# Fitting a minibinder to ribosomal protein uL1

A phenylalanine sits in a surface loop of bacterial large ribosomal subunit protein uL1, offering a binder a flat, oily ring right beside a charged glutamate.

The target sequence: MKNKRYEESKKLLKKEAVYSLDEGIKTLKSFKRAKFDETVEMHIRLNTGSKKIPQNINGSVALPAGTGKKIRVAVLAKGDKAKEAASSGADRIGFEDIISEVQEGKITFDVLLATPDCMKDVSKIARILGPRGLMPTPKAGTVTFEIKEAVKNFKAGILRWKIDSSGNIHAGVGKISFSDEDLVKNINALADSVKSAKLPFPAGPSVIRKVTLATTMSPGIAVSV

The starting 63-residue minibinder: GYYHYYYNGKDGREYWKEVLNFLIEEIREYLRRVRPRSREEKRKYRERERFLPIFERERRALD

Predicted starting complex, target first:
Amino acid sequence: MKNKRYEESKKLLKKEAVYSLDEGIKTLKSFKRAKFDETVEMHIRLNTGSKKIPQNINGSVALPAGTGKKIRVAVLAKGDKAKEAASSGADRIGFEDIISEVQEGKITFDVLLATPDCMKDVSKIARILGPRGLMPTPKAGTVTFEIKEAVKNFKAGILRWKIDSSGNIHAGVGKISFSDEDLVKNINALADSVKSAKLPFPAGPSVIRKVTLATTMSPGIAVSV
Amino acid sequence: GYYHYYYNGKDGREYWKEVLNFLIEEIREYLRRVRPRSREEKRKYRERERFLPIFERERRALD
Repeated sequence: MKNKRYEESKKLLKKEAVYSLDEGIKTLKSFKRAKFDETVEMHIRLNTGSKKIPQNINGSVALPAGTGKKIRVAVLAKGDKAKEAASSGADRIGFEDIISEVQEGKITFDVLLATPDCMKDVSKIARILGPRGLMPTPKAGTVTFEIKEAVKNFKAGILRWKIDSSGNIHAGVGKISFSDEDLVKNINALADSVKSAKLPFPAGPSVIRKVTLATTMSPGIAVSV
Repeated sequence: GYYHYYYNGKDGREYWKEVLNFLIEEIREYLRRVRPRSREEKRKYRERERFLPIFERERRALD
């Protein structure tokens, strides 16, 4: 982060203000922009009390406007399921060819989906996929009979979120180039996902204490959601 | 997390057990709750009926 850009942007902020979501997005977009399309990050501080944060608390949500990342989706399927997948919009569909490429160290996808009947063969490449976080799992929705729906969901932008050791969630909710309306939709979707999760924290009026929007090069803007 | 066993270079045995447990439970719940009516719904139902015993056998083989 360049200190000069950060300090100039900070001068545009009202002290201690909590912006409406619309005002916050407009303010975030008013900062001097980098030459690339910056990611809009949402930082959620939770009401955790003084209790230690359990590990492995996570969830997922579909962002209505997508994440702004082009996701290469590969489908591991055979027979009739491969034929069904042909119209799904997947970037790659295969079986033995995909397995062989992974064994050689060639990873040409960001998400690997598999039909349940292919999962025995995925074990042959688990050593390679596991460390990269690419193993298909039923819980994540990457092992499913419903391949068309799964490809659609991952192309649309399923966001996985996780609570860190400090009680915060950090997630990219779009790009600075998204319309204000699309950013609002994605931000509300993530907030609603967190509010609806059954989190193991003390009772209170709201599980969310504070929401901050930022890009890589900007100060944080506190917003009401 | 769910992936910790695969980061340590272990084979997919523990992963496969977890996958099969999840799939078996999900299919059993589907077959219990769903009453298919359309031709497409009946096809999906029969598909799951076919795979359930296969996955149950595979799961037992990992014990």

That ring, the target's Phe145, met both helices of the starting binder. Helix 1 also covered the target's Met119 and Pro138, while helix 2 formed salt bridges with its Lys81 and Glu146. All structures and binding effects here were computed rather than measured, and may be mistaken. Each variant made one swap in the reference, the best design up to that point.

## Around the methionines and the interface margins

Y15L replaced a helix 1 tyrosine that lay against the target's Met119 and Met135 and hydrogen-bonded to the backbone of its Pro136. Predicted binding was about the same. Leucine kept only the Met135 contact in a shifted pose, suggesting that the hydrogen bond was dispensable.

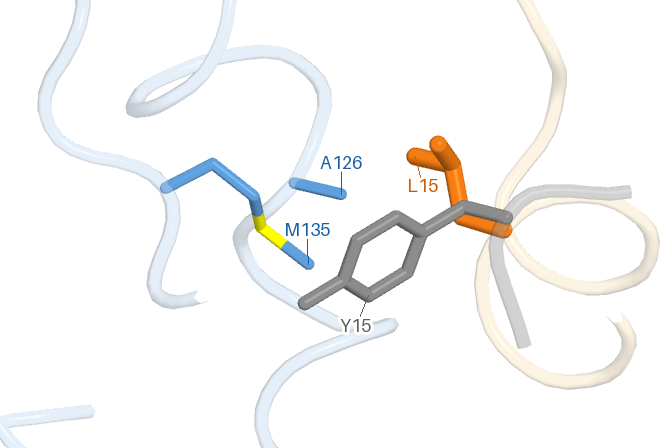
Y15L, with the old side chain in gray, the new one in orange, and target Ala126 and Met135 in blue. Throughout, dashed lines are the polar contacts of just the one model drawn; the text follows the consensus of the predictions, so the two can differ.

In the binder's opening loop, Y7V removed a ring that touched the target's Gly130. The swap was predicted to be tolerated. Valine found no lasting contact, so the original one probably contributed little.

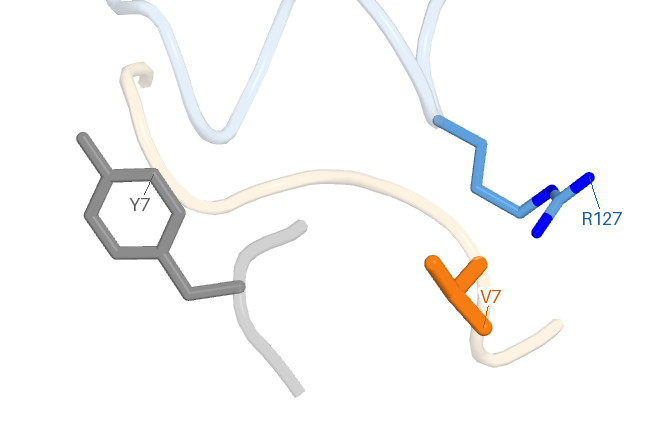
Y7V near target Arg127.

K42R changed a helix 2 lysine that had no regular partner on the target. Predicted affinity held steady. Arginine preserved the positive charge and likewise stayed out of the interface.

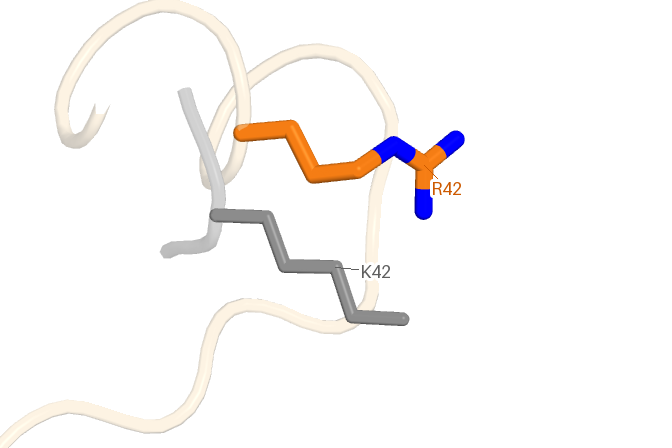
K42R, with no target residue close enough to show.

## The Phe145 patch and the opening loop

R48L exchanged a helix 2 arginine that leaned on the target's Phe145 and formed a salt bridge with its Glu146. Predicted binding was weaker. The complex could not be modelled reliably, leaving the new contacts unknown, but leucine cannot pair with an acid, and losing that bridge is a plausible cause.

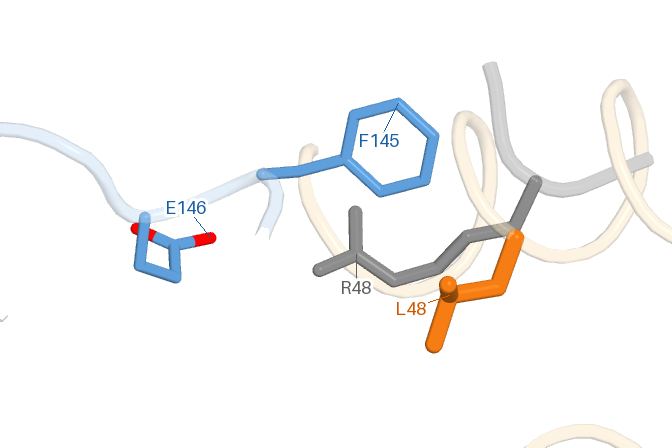
R48L beside target Phe145 and Glu146.

One turn along, F51Y added a hydroxyl to a ring resting against the target's Asp117 and Phe145. Predicted affinity hardly moved. Tyrosine kept both contacts, apparently with room for its extra oxygen.

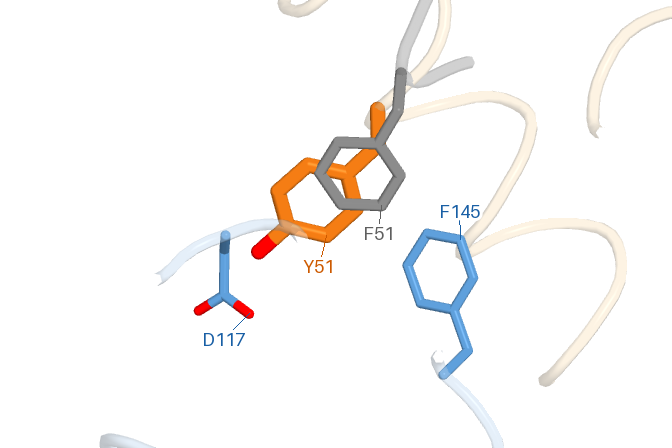
F51Y with target Asp117 and Phe145.

Y6V shortened a loop residue that only grazed the target's Gly130. This was predicted to be tolerated. Valine made no stable contact, although the binder shifted so that its Tyr5 reached target Ala126 and its Tyr7 reached target Met135.

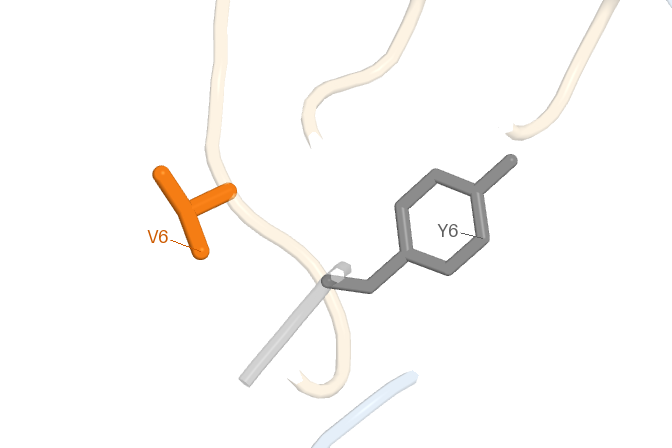
Y6V, with no target residue in range.

I27M put a flexible chain in place of a branched helix 1 residue touching the target's Phe145. It left predicted binding essentially unchanged. Methionine met the same ring, suggesting that either hydrophobic shape could serve.

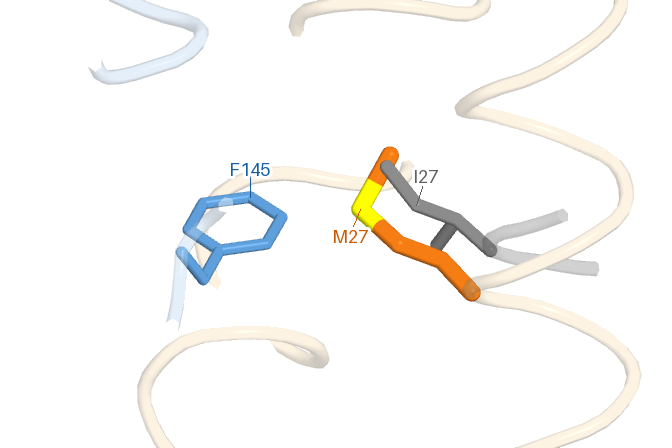
I27M next to target Phe145.

At the binder's N-terminus, G1T replaced a glycine with no settled target contact. The predicted effect was neutral, and threonine also went without a partner.

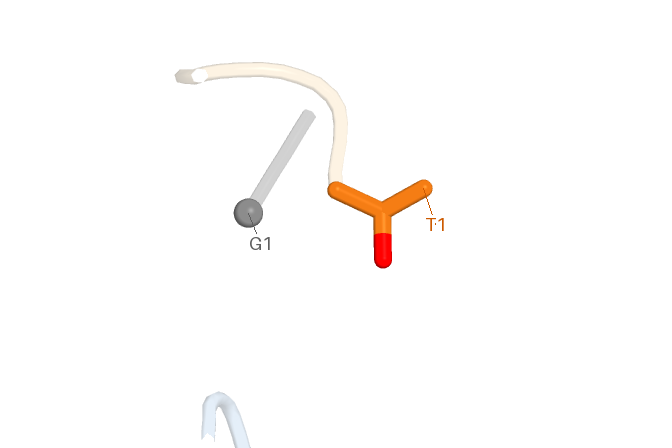
G1T, with no target residue near enough to draw.

F55Y added a hydroxyl to the helix 2 ring that sat against the target's Pro116. The swap was predicted to be damaging. No dependable pose emerged, so the explanation is tentative: a hydroxyl pressed into a nonpolar contact may shed water without gaining a hydrogen bond. The starting design remained the reference.

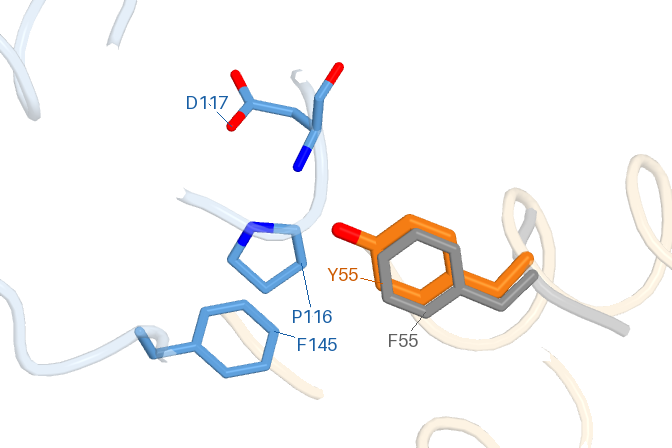
F55Y among target Pro116, Asp117 and Phe145.

## The helical face and its surroundings

W16L trimmed a bulky helix 1 tryptophan that contacted the target's Met119 and Lys120. Predicted affinity increased, and this variant became the reference. Leucine kept both partners while the binder resettled, bringing its Tyr5, Tyr15 and Phe55 against the target's Asn58, Val122 and Phe145, respectively. The smaller side chain may have let the surrounding surfaces fit together better.

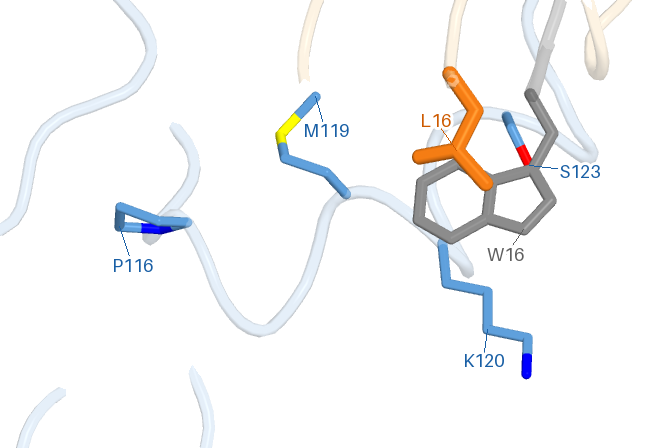
W16L with target Pro116, Met119, Lys120 and Ser123.

With Leu16 in place, E26M removed a helix 1 charge that had no consistent target partner. Predicted binding stayed level. Methionine did not engage the target either, so its hydrophobic surface probably went unused.

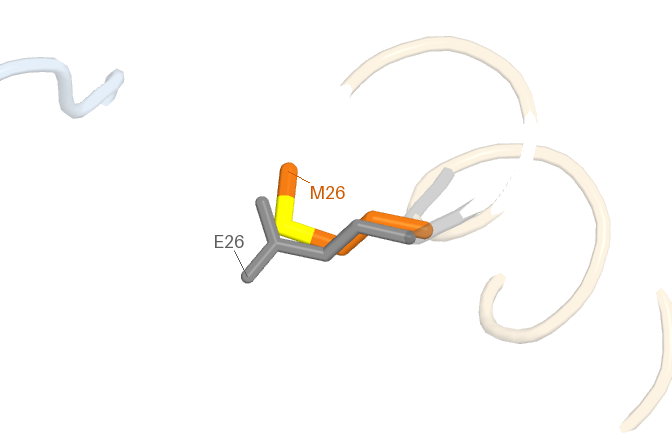
E26M, with no target residue close by.

F51Y was then tried in the Leu16 reference, where the old ring still touched the target's Asp117 and Phe145. Again it was predicted to be tolerated. Both contacts survived, consistent with the ring mattering more than what sat at its tip.

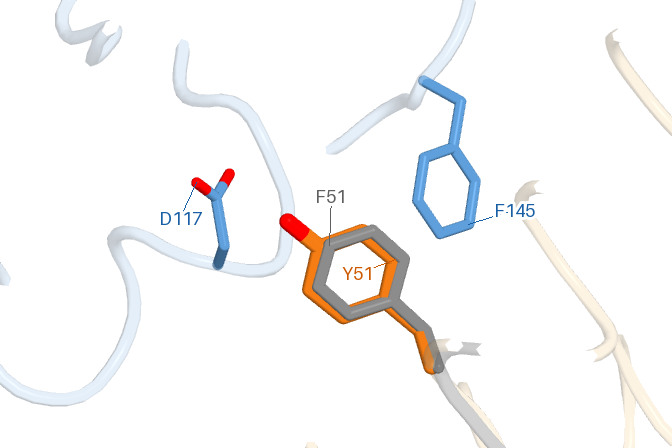
F51Y alongside target Asp117 and Phe145.

Y7G stripped the side chain from a loop tyrosine that, in this reference, touched and hydrogen-bonded to the target's Asn56. Predicted affinity was little changed. Glycine lost those interactions, further evidence that this tyrosine was no anchor.

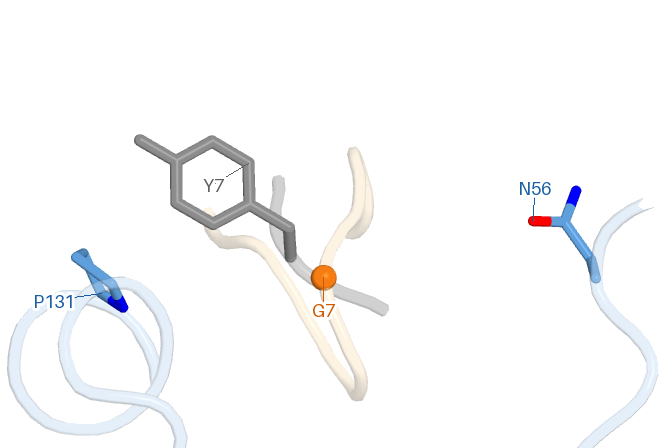
Y7G near target Asn56 and Pro131.

L16M lengthened the leucine nestled against the target's Met119 and Lys120. This was predicted to weaken binding. Methionine kept both contacts and added target Ser123, but the binder's Tyr15 lost target Val122 and its Tyr5 lost target Asn58. The longer, more flexible chain may have disturbed the seating of the helix.

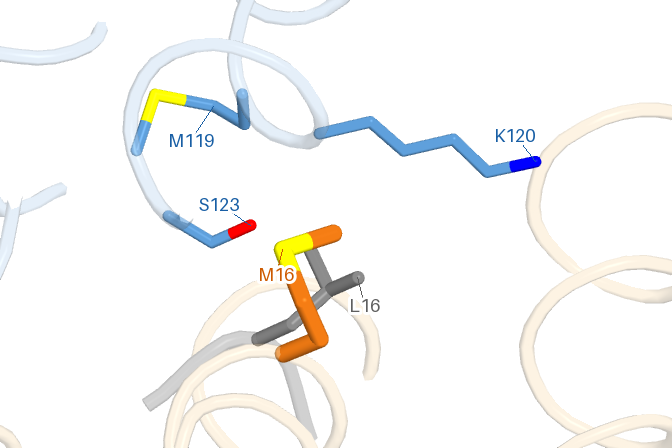
L16M beside target Met119, Lys120 and Ser123.

L16V shortened the same leucine at the target's Met119 and Lys120. Predicted affinity decreased, so Leu16 stayed. Valine only brushed those residues and Ser123. It probably lacked the necessary reach, and its branching near the backbone also suits helices less well.

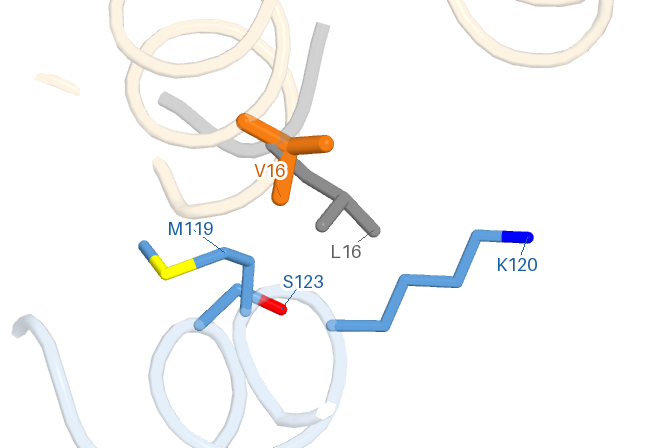
L16V facing target Met119, Lys120 and Ser123.

## The binder's loop and the target's Lys139 loop

G9P changed a glycine in the loop before helix 1 that had no persistent target contact. The swap was predicted to be advantageous and was carried forward. Proline made no steady contact in this variant either, and the binder's Tyr5 left target Asn58, so contacts did not explain the gain. Proline restricts backbone motion and may have steadied the loop.

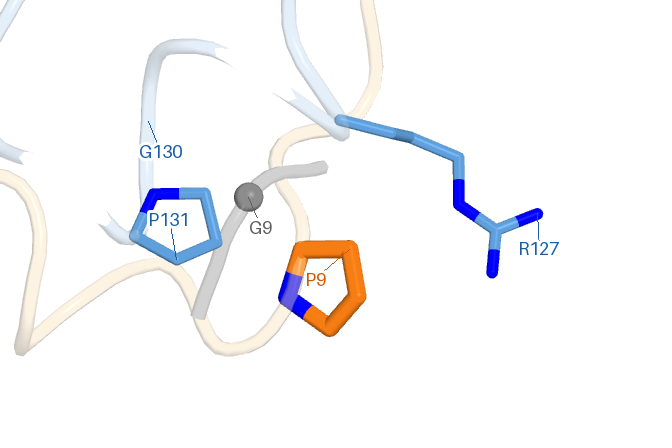
G9P near target Arg127, Gly130 and Pro131.

Y3F took the hydroxyl off a loop tyrosine that did not engage the target. Predicted binding matched the new reference closely. Phenylalanine remained unengaged too, which probably left the hydroxyl with little to influence.

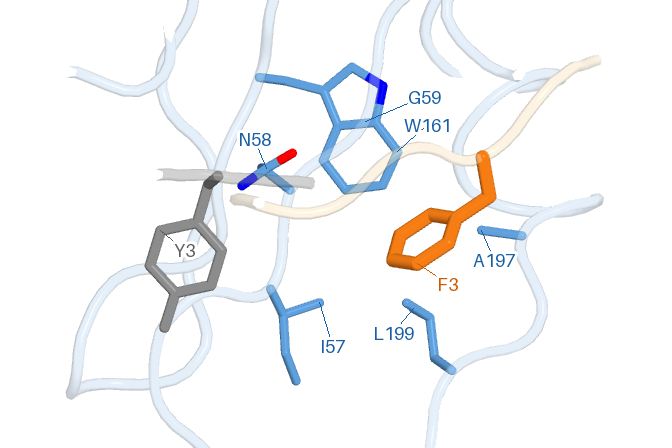
Y3F with target residues including Ile57, Asn58 and Trp161.

F22Q put a polar amide in place of a helix 1 ring lying against the target's Pro138 and Lys139. It was predicted to strengthen binding and joined the reference. Glutamine retained both contacts and hydrogen-bonded to the Lys139 backbone, which a phenylalanine side chain cannot do. That bond is a likely contributor, though the pose also moved: binder Tyr2 gained target Gly172, and binder Phe55 lost target Phe145.

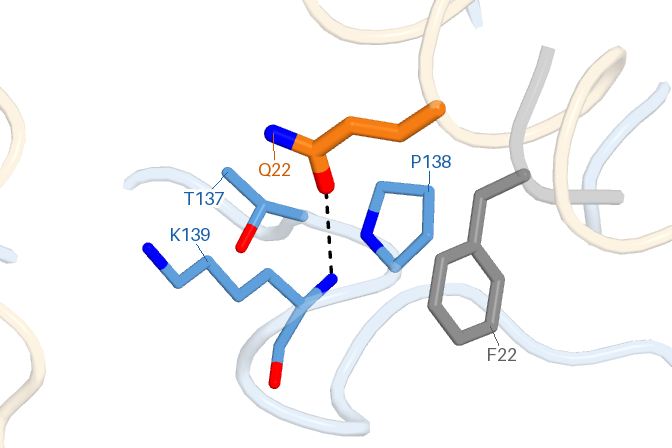
F22Q beside target Thr137, Pro138 and Lys139.

## The whole interface

The best design combined G9P+W16L+F22Q, and its predicted binding was far stronger than that of the start.

Its sequence: GYYHYYYNPKDGREYLKEVLNQLIEEIREYLRRVRPRSREEKRKYRERERFLPIFERERRALD

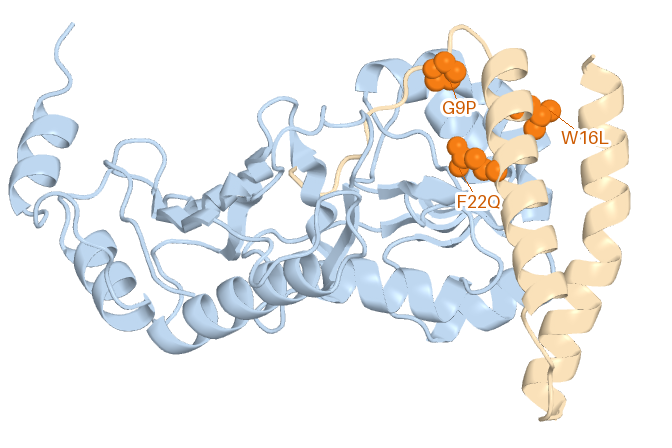
The final complex, with the target in pale blue, the binder in pale orange, and the changed side chains as orange spheres.

The predictions favored a hydrophobic helix 1 face with carefully sized side chains. Against the target's Met119 and Lys120, binder position 16 did best with leucine, ahead of tryptophan, methionine and valine. The binder's Tyr15, Val19 and Leu23 extended that face, though leucine could substitute at 15 and the other two were never varied. Position 22 favored glutamine, able to bond to the target's backbone, over phenylalanine.

Around the target's Phe145, the models accepted isoleucine or methionine at binder position 27, and phenylalanine or tyrosine at 51. They favored keeping the binder's Arg48, which met both that ring and target Glu146, and its Phe55 against target Pro116. Leucine at 48 and a hydroxyl on the ring at 55 were the changes to avoid here.

In the binder's opening loop, the tyrosines tested made little difference individually, and the predictions favored a rigid proline over glycine at position 9.